Client: The target is a flavodoxin-like domain-containing protein from the Terrabacteria group: MNKAIVYYSKTGNTDMVANKFKDFDLLRITAESDDPNIKDPKLTNIPKIDSYDYIVFASPVHGFQLSRVMRSYLNQVQHLEGKLIDIFITHFFPFAWMGGDQTLKQMKKLIKSRGGEVRYKTSINWSRRNREATIDEMIKLYHE

The starting design is a 72-residue minibinder: DDDDFDENSPNGKKFKAIMKMNTPEKIRVIAASIKEAGIPLTEAGKKRAMDEAFGPKNMAEHVALLKEFLAQ

Modelled complex:
């Protein structure tokens, strides 16, 4: 089974979590600018994912919603049918309803529009003391 | 799955209300939420919170407002 994490990270939080996964290829999406206010960011690294059987998509929450970079990527991805897909997001606000839950919903909707189905979803609250436990539990779950 | 975010739930309604707010009002809600959660933020953490919410523009003003509202 070929496994990949496809992720965007501005401040390194999402990147740090992605690097804790074992036996996954780490495929970082990059853009010309990390300014979250840019509506249509130009992507400079656009990972190709056709060869992977299991994909974890991951993004920070920007402006109370899915980052424009991950949104742009998911809008151009094709044919996610038959892939195992899990997702996670990182956010700094103390409660998931402050943009985290909406971000997960937006990711799930975009993935579904490309024929994919999300199995597990995790919201990682970067400001909480239990952050490391949440990450460890997610990684254990996603590696099953 | 079965547990998609419900926009009509109490938390969904709170989120919709926040999205209609101007920037100072959003920062007041963020500060209130940090206080409710009992989480002290470092100076770096305050900058990260404001960067994630609003980006780098007016960062100093945004952090100053967050600090002011946290102190209330």
């Amino acid at each position: 089974m070929n496994k990949a994490i496809v992720y965007y990270s501005k401040t390194g939080n999402t990147d740090m979590v992605a690097n804790k996964f074992k036996d996954f290829d780490l495929l970082r999406i990059t853009a010309e600018s990390d300014d979250p206010n840019i509506k249509d960011p130009k992507l400079t690294n656009i990972p190709k994912i056709d060869s992977y059987d299991y994909i974890v998509f991951a993004s920070p929450v920007h402006g109370f919603q899915l980052s424009r970079v991950m949104r742009s990527y998911l809008n151009q991805v094709q044919h996610l049918e038959g892939k195992l897909i899990d997702i996670f997001i990182t956010h700094f606000f103390p409660f998931a309803w402050m943009g985290g839950d909406q971000t997960l919903k937006q990711m799930k909707k975009l993935i579904k529009s490309r024929g994919g189905e999300v199995r597990y979803k995790t919201s990682i609250n970067w400001s909480r003391r239990n952050r490391e436990a949440t990450i460890d539990e997610m990684i254990k779950l996603y590696h099953e | 799955d079965d547990d998609d975010f419900d926009e009509n739930s109490p938390n969904g309604k709170k989120f919709k209300a926040i999205m209609k707010m101007n920037t100072p009002e959003k920062i007041r809600v963020i500060a209130a939420s940090i206080k409710e959660a009992g989480i002290p933020l470092t100076e770096a953490g305050k900058k990260r919170a404001m960067d994630e919410a609003f980006g780098p523009k007016n960062m100093a003003e945004h952090v100053a407002l967050l600090k002011e509202f946290l102190a209330q």

Where do they meet?

Consultant: Mostly at target loops bearing F64, F92, F93, P94, F95, W97 and M98, a hydrophobic surface covered by three binder helices. At its edges, binder aspartates pair with target K10, K108 and K121. Every structure and binding outcome here comes from computation rather than experiment. Each variant is built on, and compared with, the best design so far, the incumbent.

Client: What happens to binding when the binder carries D51P and A53L?

Consultant: Predicted binding deteriorates. In helix 3, D51P trades a salt bridge with target K10 for packing on T11, while L53 keeps alanine's contact with target F64 but loses F93. Proline may also distort the helix.

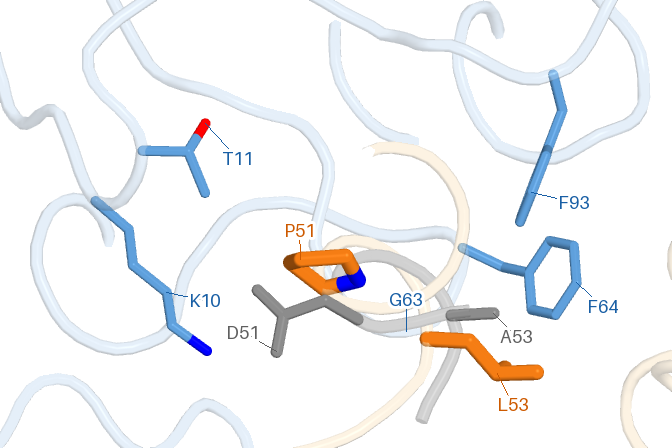
A53L and D51P near target K10, T11, F64 and F93, with old side chains gray, new ones orange and target residues blue. These views use one predicted model apiece and draw its polar contacts as dashes; the text counts only contacts that most of the models share.

Client: What do V29S and A53G do to affinity?

Consultant: They sharply reduce predicted affinity, leaving no reliable pose. Binder V29, in helix 2, has no steady target contact, but A53 rests against target F64 and F93. Glycine removes that methyl group and may loosen helix 3.

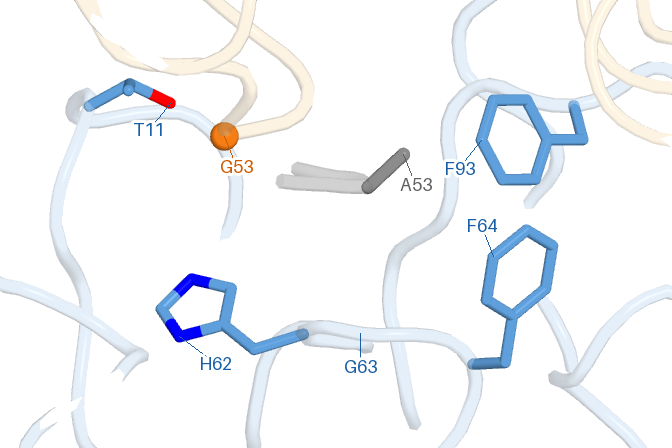
A53G, overlaid on the incumbent's pose, near target F64 and F93.

Client: How does F5R with A53L stack up against the incumbent?

Consultant: Behind it in the predictions. F5, in the binder's opening loop, lies against target D101, Q102 and K105, whereas arginine finds no lasting partner. L53 retains target F64 and F93 here, so the missing ring may matter, though both leucine variants fall behind.

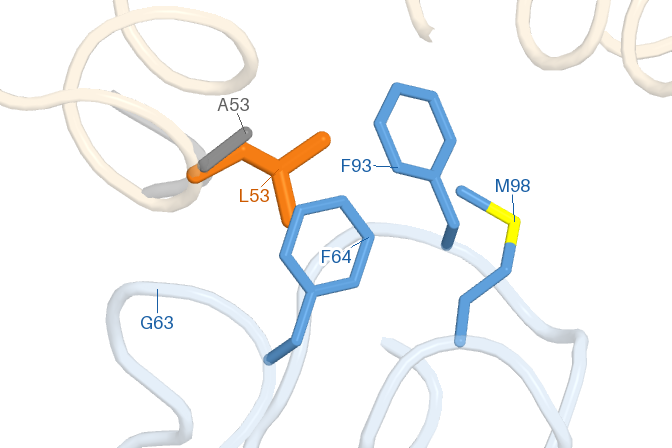
A53L beside target G63, F64, F93 and M98.

Client: Suppose I introduce I34V and G55M. What happens?

Consultant: Modelled binding decreases. Either side chain at 34, in helix 2, only grazes target P94. Loop residue G55 brushes target K10, P36 and N37; methionine loses these, and binder F54 loses its backbone hydrogen bond to N37. The turn may need glycine's flexibility.

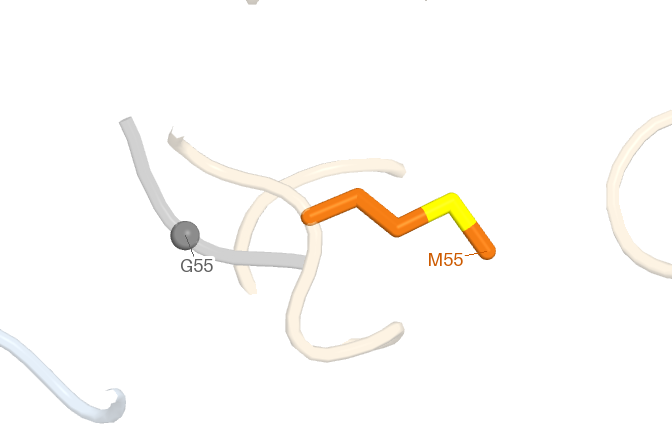
G55M, with the old binder overlaid on the new pose.

Client: What happens with F15Y and A37Y?

Consultant: Predicted binding improves, making this the incumbent. In helix 1, Y15 keeps contact with target F64, G99 and Q102, exchanges M98 for W97, and hydrogen-bonds to the F64 backbone, which phenylalanine's ring cannot do. In helix 2, Y37 keeps target P94 and F95, adding packing on R128 and hydrogen bonds with R129. Either mutation could be responsible.

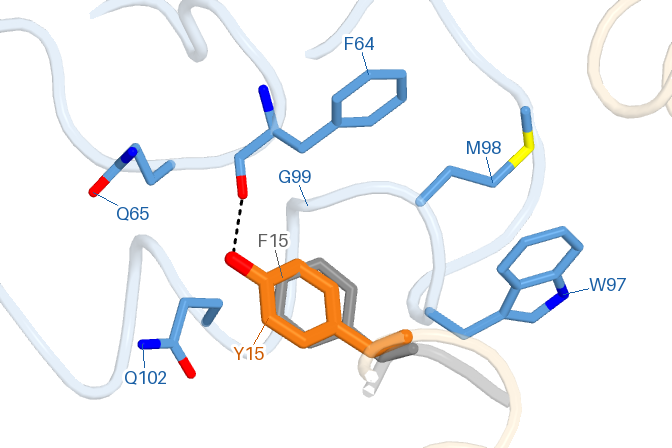
F15Y among target F64, W97, M98, G99 and Q102.

Client: What do M21A and Y37A do to affinity?

Consultant: They raise predicted affinity, and both carry forward alongside Y15. Loop position 21 has no steady target contact either way. Restoring A37 gives up target R128 and R129 but keeps P94 and F95, so tyrosine's extra contacts appear dispensable. Elsewhere, binder D1 and D3 gain salt bridges to target K108 and K121. The local contacts don't explain the improvement.

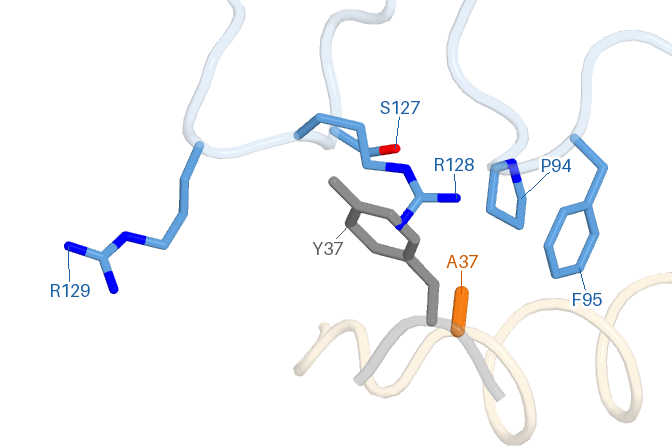
Y37A beside target P94, F95, R128 and R129.

Client: How does K14I with P56R compare with this incumbent?

Consultant: Far behind on predicted binding, with no dependable pose. K14, in helix 1, lies against target W97, while loop residue P56 skims target K10, D35 and P36. Isoleucine may suit the indole ring less than a long, cationic lysine does, and arginine may unsettle the loop.

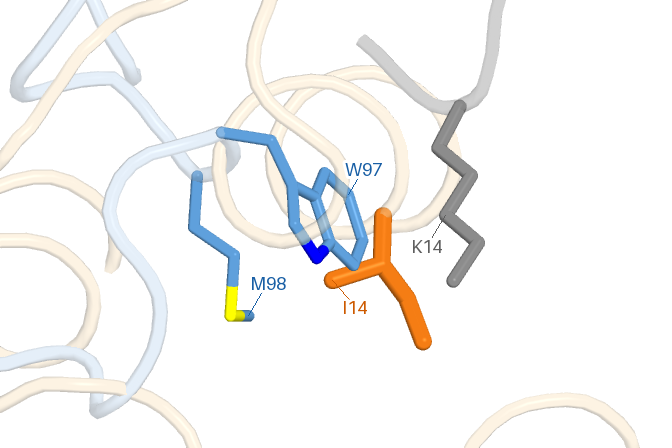
K14I, overlaid on the incumbent's pose, near target W97 and M98.

Client: And if I introduce Y15M and K26Y?

Consultant: Expected binding drops steeply, and the binder's placement becomes uncertain. Y15 and helix 2's K26 both touch target F64. Methionine cannot reproduce tyrosine's hydrogen bond, and a ring at 26 may crowd the site.

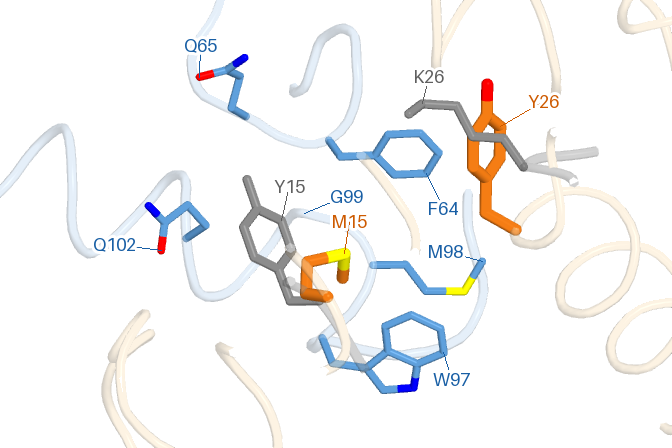
Y15M and K26Y, overlaid on the incumbent's pose, near target F64 and Q102.

Client: What happens when the binder carries D3W and D4W?

Consultant: Predicted binding deteriorates badly, without a trustworthy pose. Both loop aspartates form salt bridges with target K108, and D3 also pairs with K121. Tryptophans offer bulk but no charge, probably a poor match for those lysines.

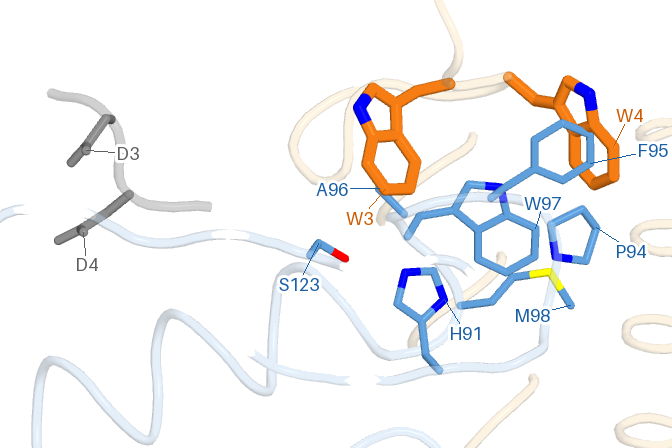
D3W and D4W, overlaid on the incumbent's pose, with target P94, F95 and W97.

Client: What do F5M and R48P do to affinity?

Consultant: They leave predicted affinity about the same, so the incumbent stays. M5 keeps target D101 but loses F5's contacts with W97, Q102 and K105. In helix 3, P48 loses arginine's packing on target F92. Binder V29 newly reaches target W97, which may compensate, but the contacts don't fully explain this tolerance.

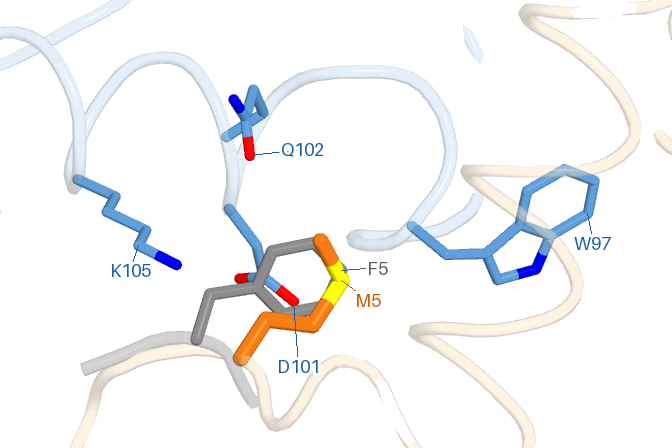
F5M beside target W97, D101, Q102 and K105.

Client: How does D3F with G45F stack up?

Consultant: Far behind in the predictions, with no settled placement. D3F removes the charge that pairs with target K108 and K121. G45, in helix 3, sits just within reach of target F92, where an added ring may not fit.

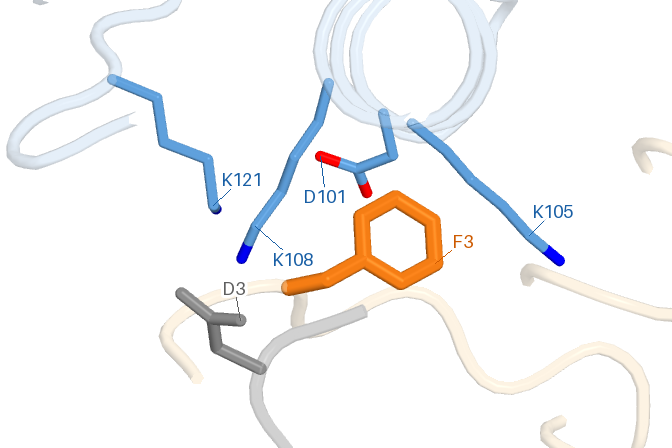
D3F with target D101, K105, K108 and K121.

Client: Suppose I introduce D4Y and E36L?

Consultant: Computed binding decreases greatly, and no clear pose emerges. D4Y removes an acid that pairs with target K108. E36, in helix 2, leans on target F95; leucine could plausibly do likewise, so lost negative charge is a possible cause.

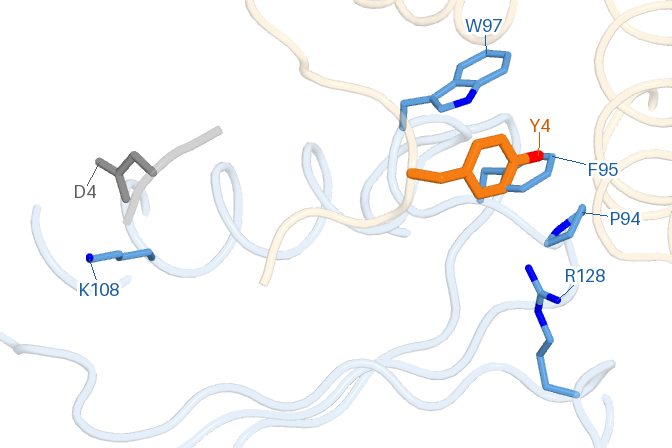
D4Y, overlaid on the incumbent's pose, with target F95, W97 and K108.

Client: What happens to binding with K26Q and A49G?

Consultant: It is predicted to deteriorate severely, leaving the pose unresolved. Binder K26 lies along target F64, and A49, in helix 3, tucks against target F92 and F93. Shortening both may weaken that packing, and glycine may destabilize the helix.

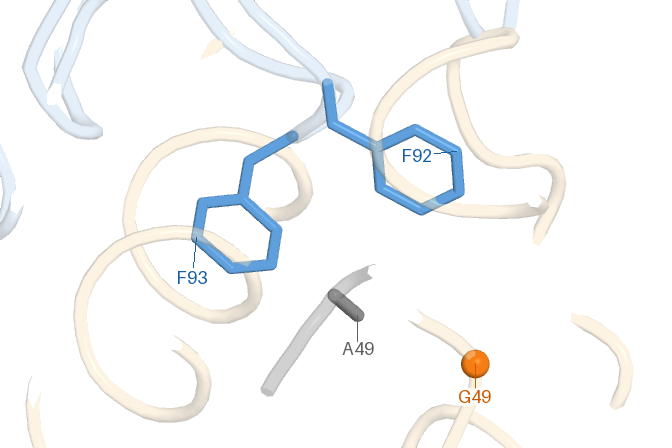
A49G, overlaid on the incumbent's pose, beside target F92 and F93.

Client: What do E52I and G55Q do to affinity?

Consultant: They greatly reduce predicted affinity, with no credible pose. E52, in helix 3, contacts target V61, H91, F92 and F93 and hydrogen-bonds to the G63 and F92 backbones. Isoleucine's side chain cannot hydrogen-bond, and glutamine may restrict the turn at 55, near target K10 and P36.

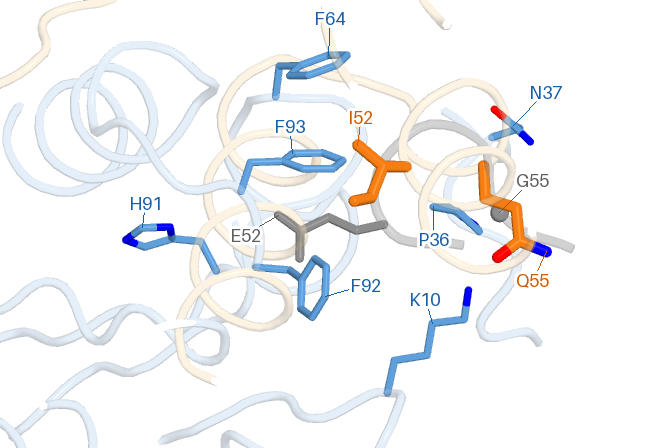
E52I and G55Q, overlaid on the incumbent's pose, near target K10, P36, H91 and F92.

Client: How does E7Y with S33W compare?

Consultant: Far behind on predicted binding. In the opening loop, Y7 settles against target Q102 and K105, which glutamate only brushes. In helix 2, W33 keeps serine's contacts with target F95 and M98 and adds W97, while binder I18 loses W97. The large ring may displace existing packing, though the contacts hardly explain so large a drop.

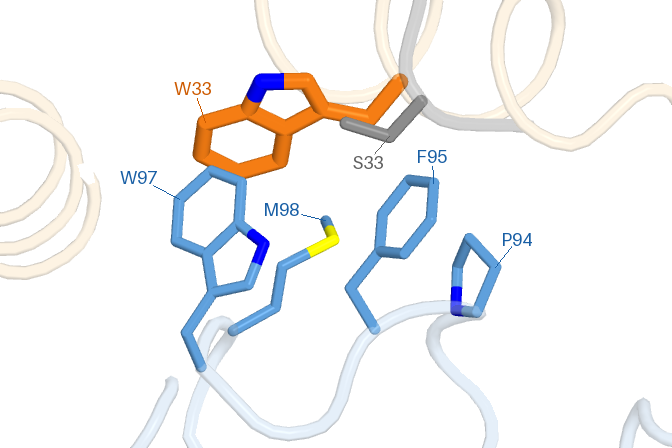
S33W among target P94, F95, W97 and M98.

Client: What if I introduce N11D and F54V?

Consultant: Modelled binding stays roughly put, and the incumbent remains. D11, in helix 1, touches target W97 as asparagine does. Position 54, in helix 3, still hydrogen-bonds to target N37 through its own backbone, which probably explains why valine serves.

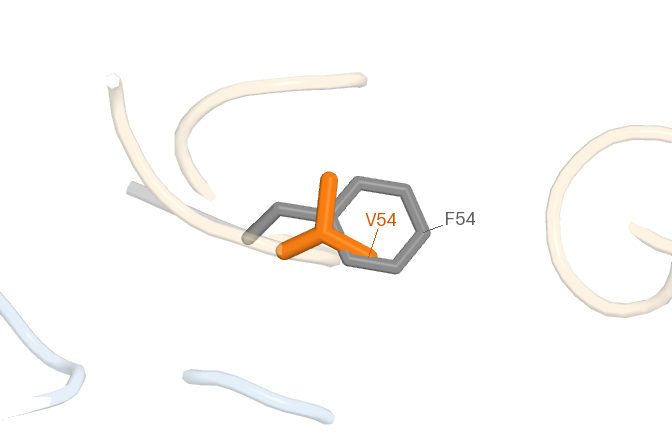
F54V on the binder.

Client: What happens when the binder carries F5K and E36I?

Consultant: Predicted binding deteriorates sharply, with no convincing pose. Lysine replaces the ring that meets target W97, D101 and Q102, and may be repelled by nearby K105. That would fit arginine faring poorly and methionine being tolerated. However, branched isoleucine may also disturb helix 2 where E36 meets target F95.

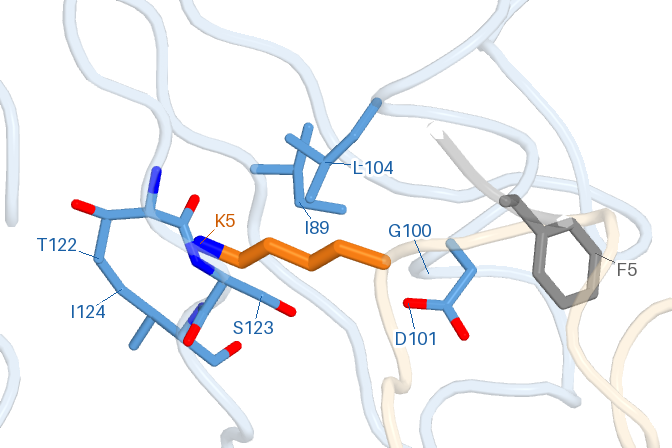
F5K, overlaid on the incumbent's pose, with target G100, D101 and L104.

Client: What do K14F and I18M do to affinity?

Consultant: They reduce expected affinity drastically, and the binder cannot be placed reliably. Both original helix 1 residues touch target W97, and I18 also meets F64. The replacements are hydrophobic, suggesting that shape or charge matters too.

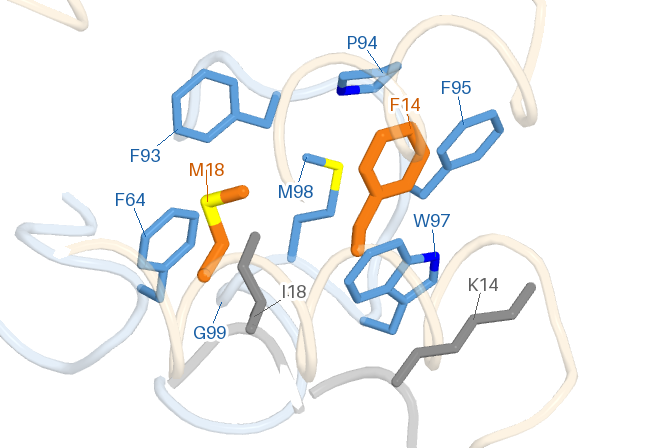
K14F and I18M, overlaid on the incumbent's pose, near target F64 and W97.

Client: Which design comes out best overall?

Consultant: The one carrying F15Y and M21A, predicted to bind far better than the start, with a confidently modelled interface: DDDDFDENSPNGKKYKAIMKANTPEKIRVIAASIKEAGIPLTEAGKKRAMDEAFGPKNMAEHVALLKEFLAQ

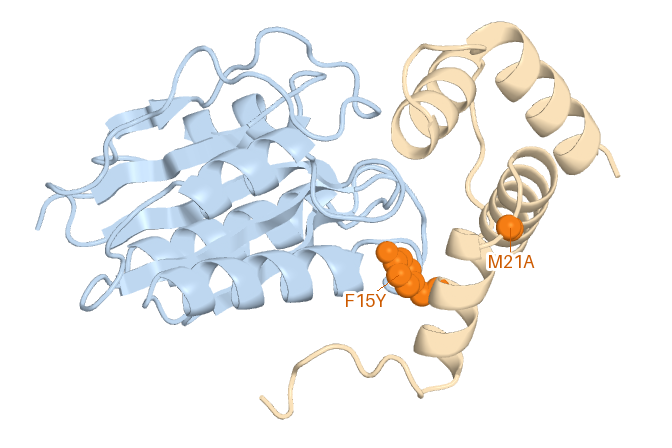
The final complex, target pale blue and binder pale orange, with the F15Y and M21A side chains as orange spheres.

Client: So what does this target want from a binder?

Consultant: The predictions favor closely fitted packing around its aromatic loops. Binder Y15, I18, M19, K26 and I30 surround target F64, with tyrosine adding a hydrogen bond, while binder K14 and I18 meet target W97. Small binder residues at 33, 37, 49 and 53 suit the target stretch from F92 to F95. The favored polar anchors are binder E52 against the target backbone, and acids at 1, 3, 4 and 51 facing target lysines.

Because the mutations come in pairs, individual preferences remain inferences. Binder positions 11, 48 and 54 tolerate the changes tried, as position 5 does methionine. The predictions argue against removing the acids, placing positive charge at 5, adding bulk at 33, 45 or 53, swapping the contacting helical alanines for glycine, or replacing G55.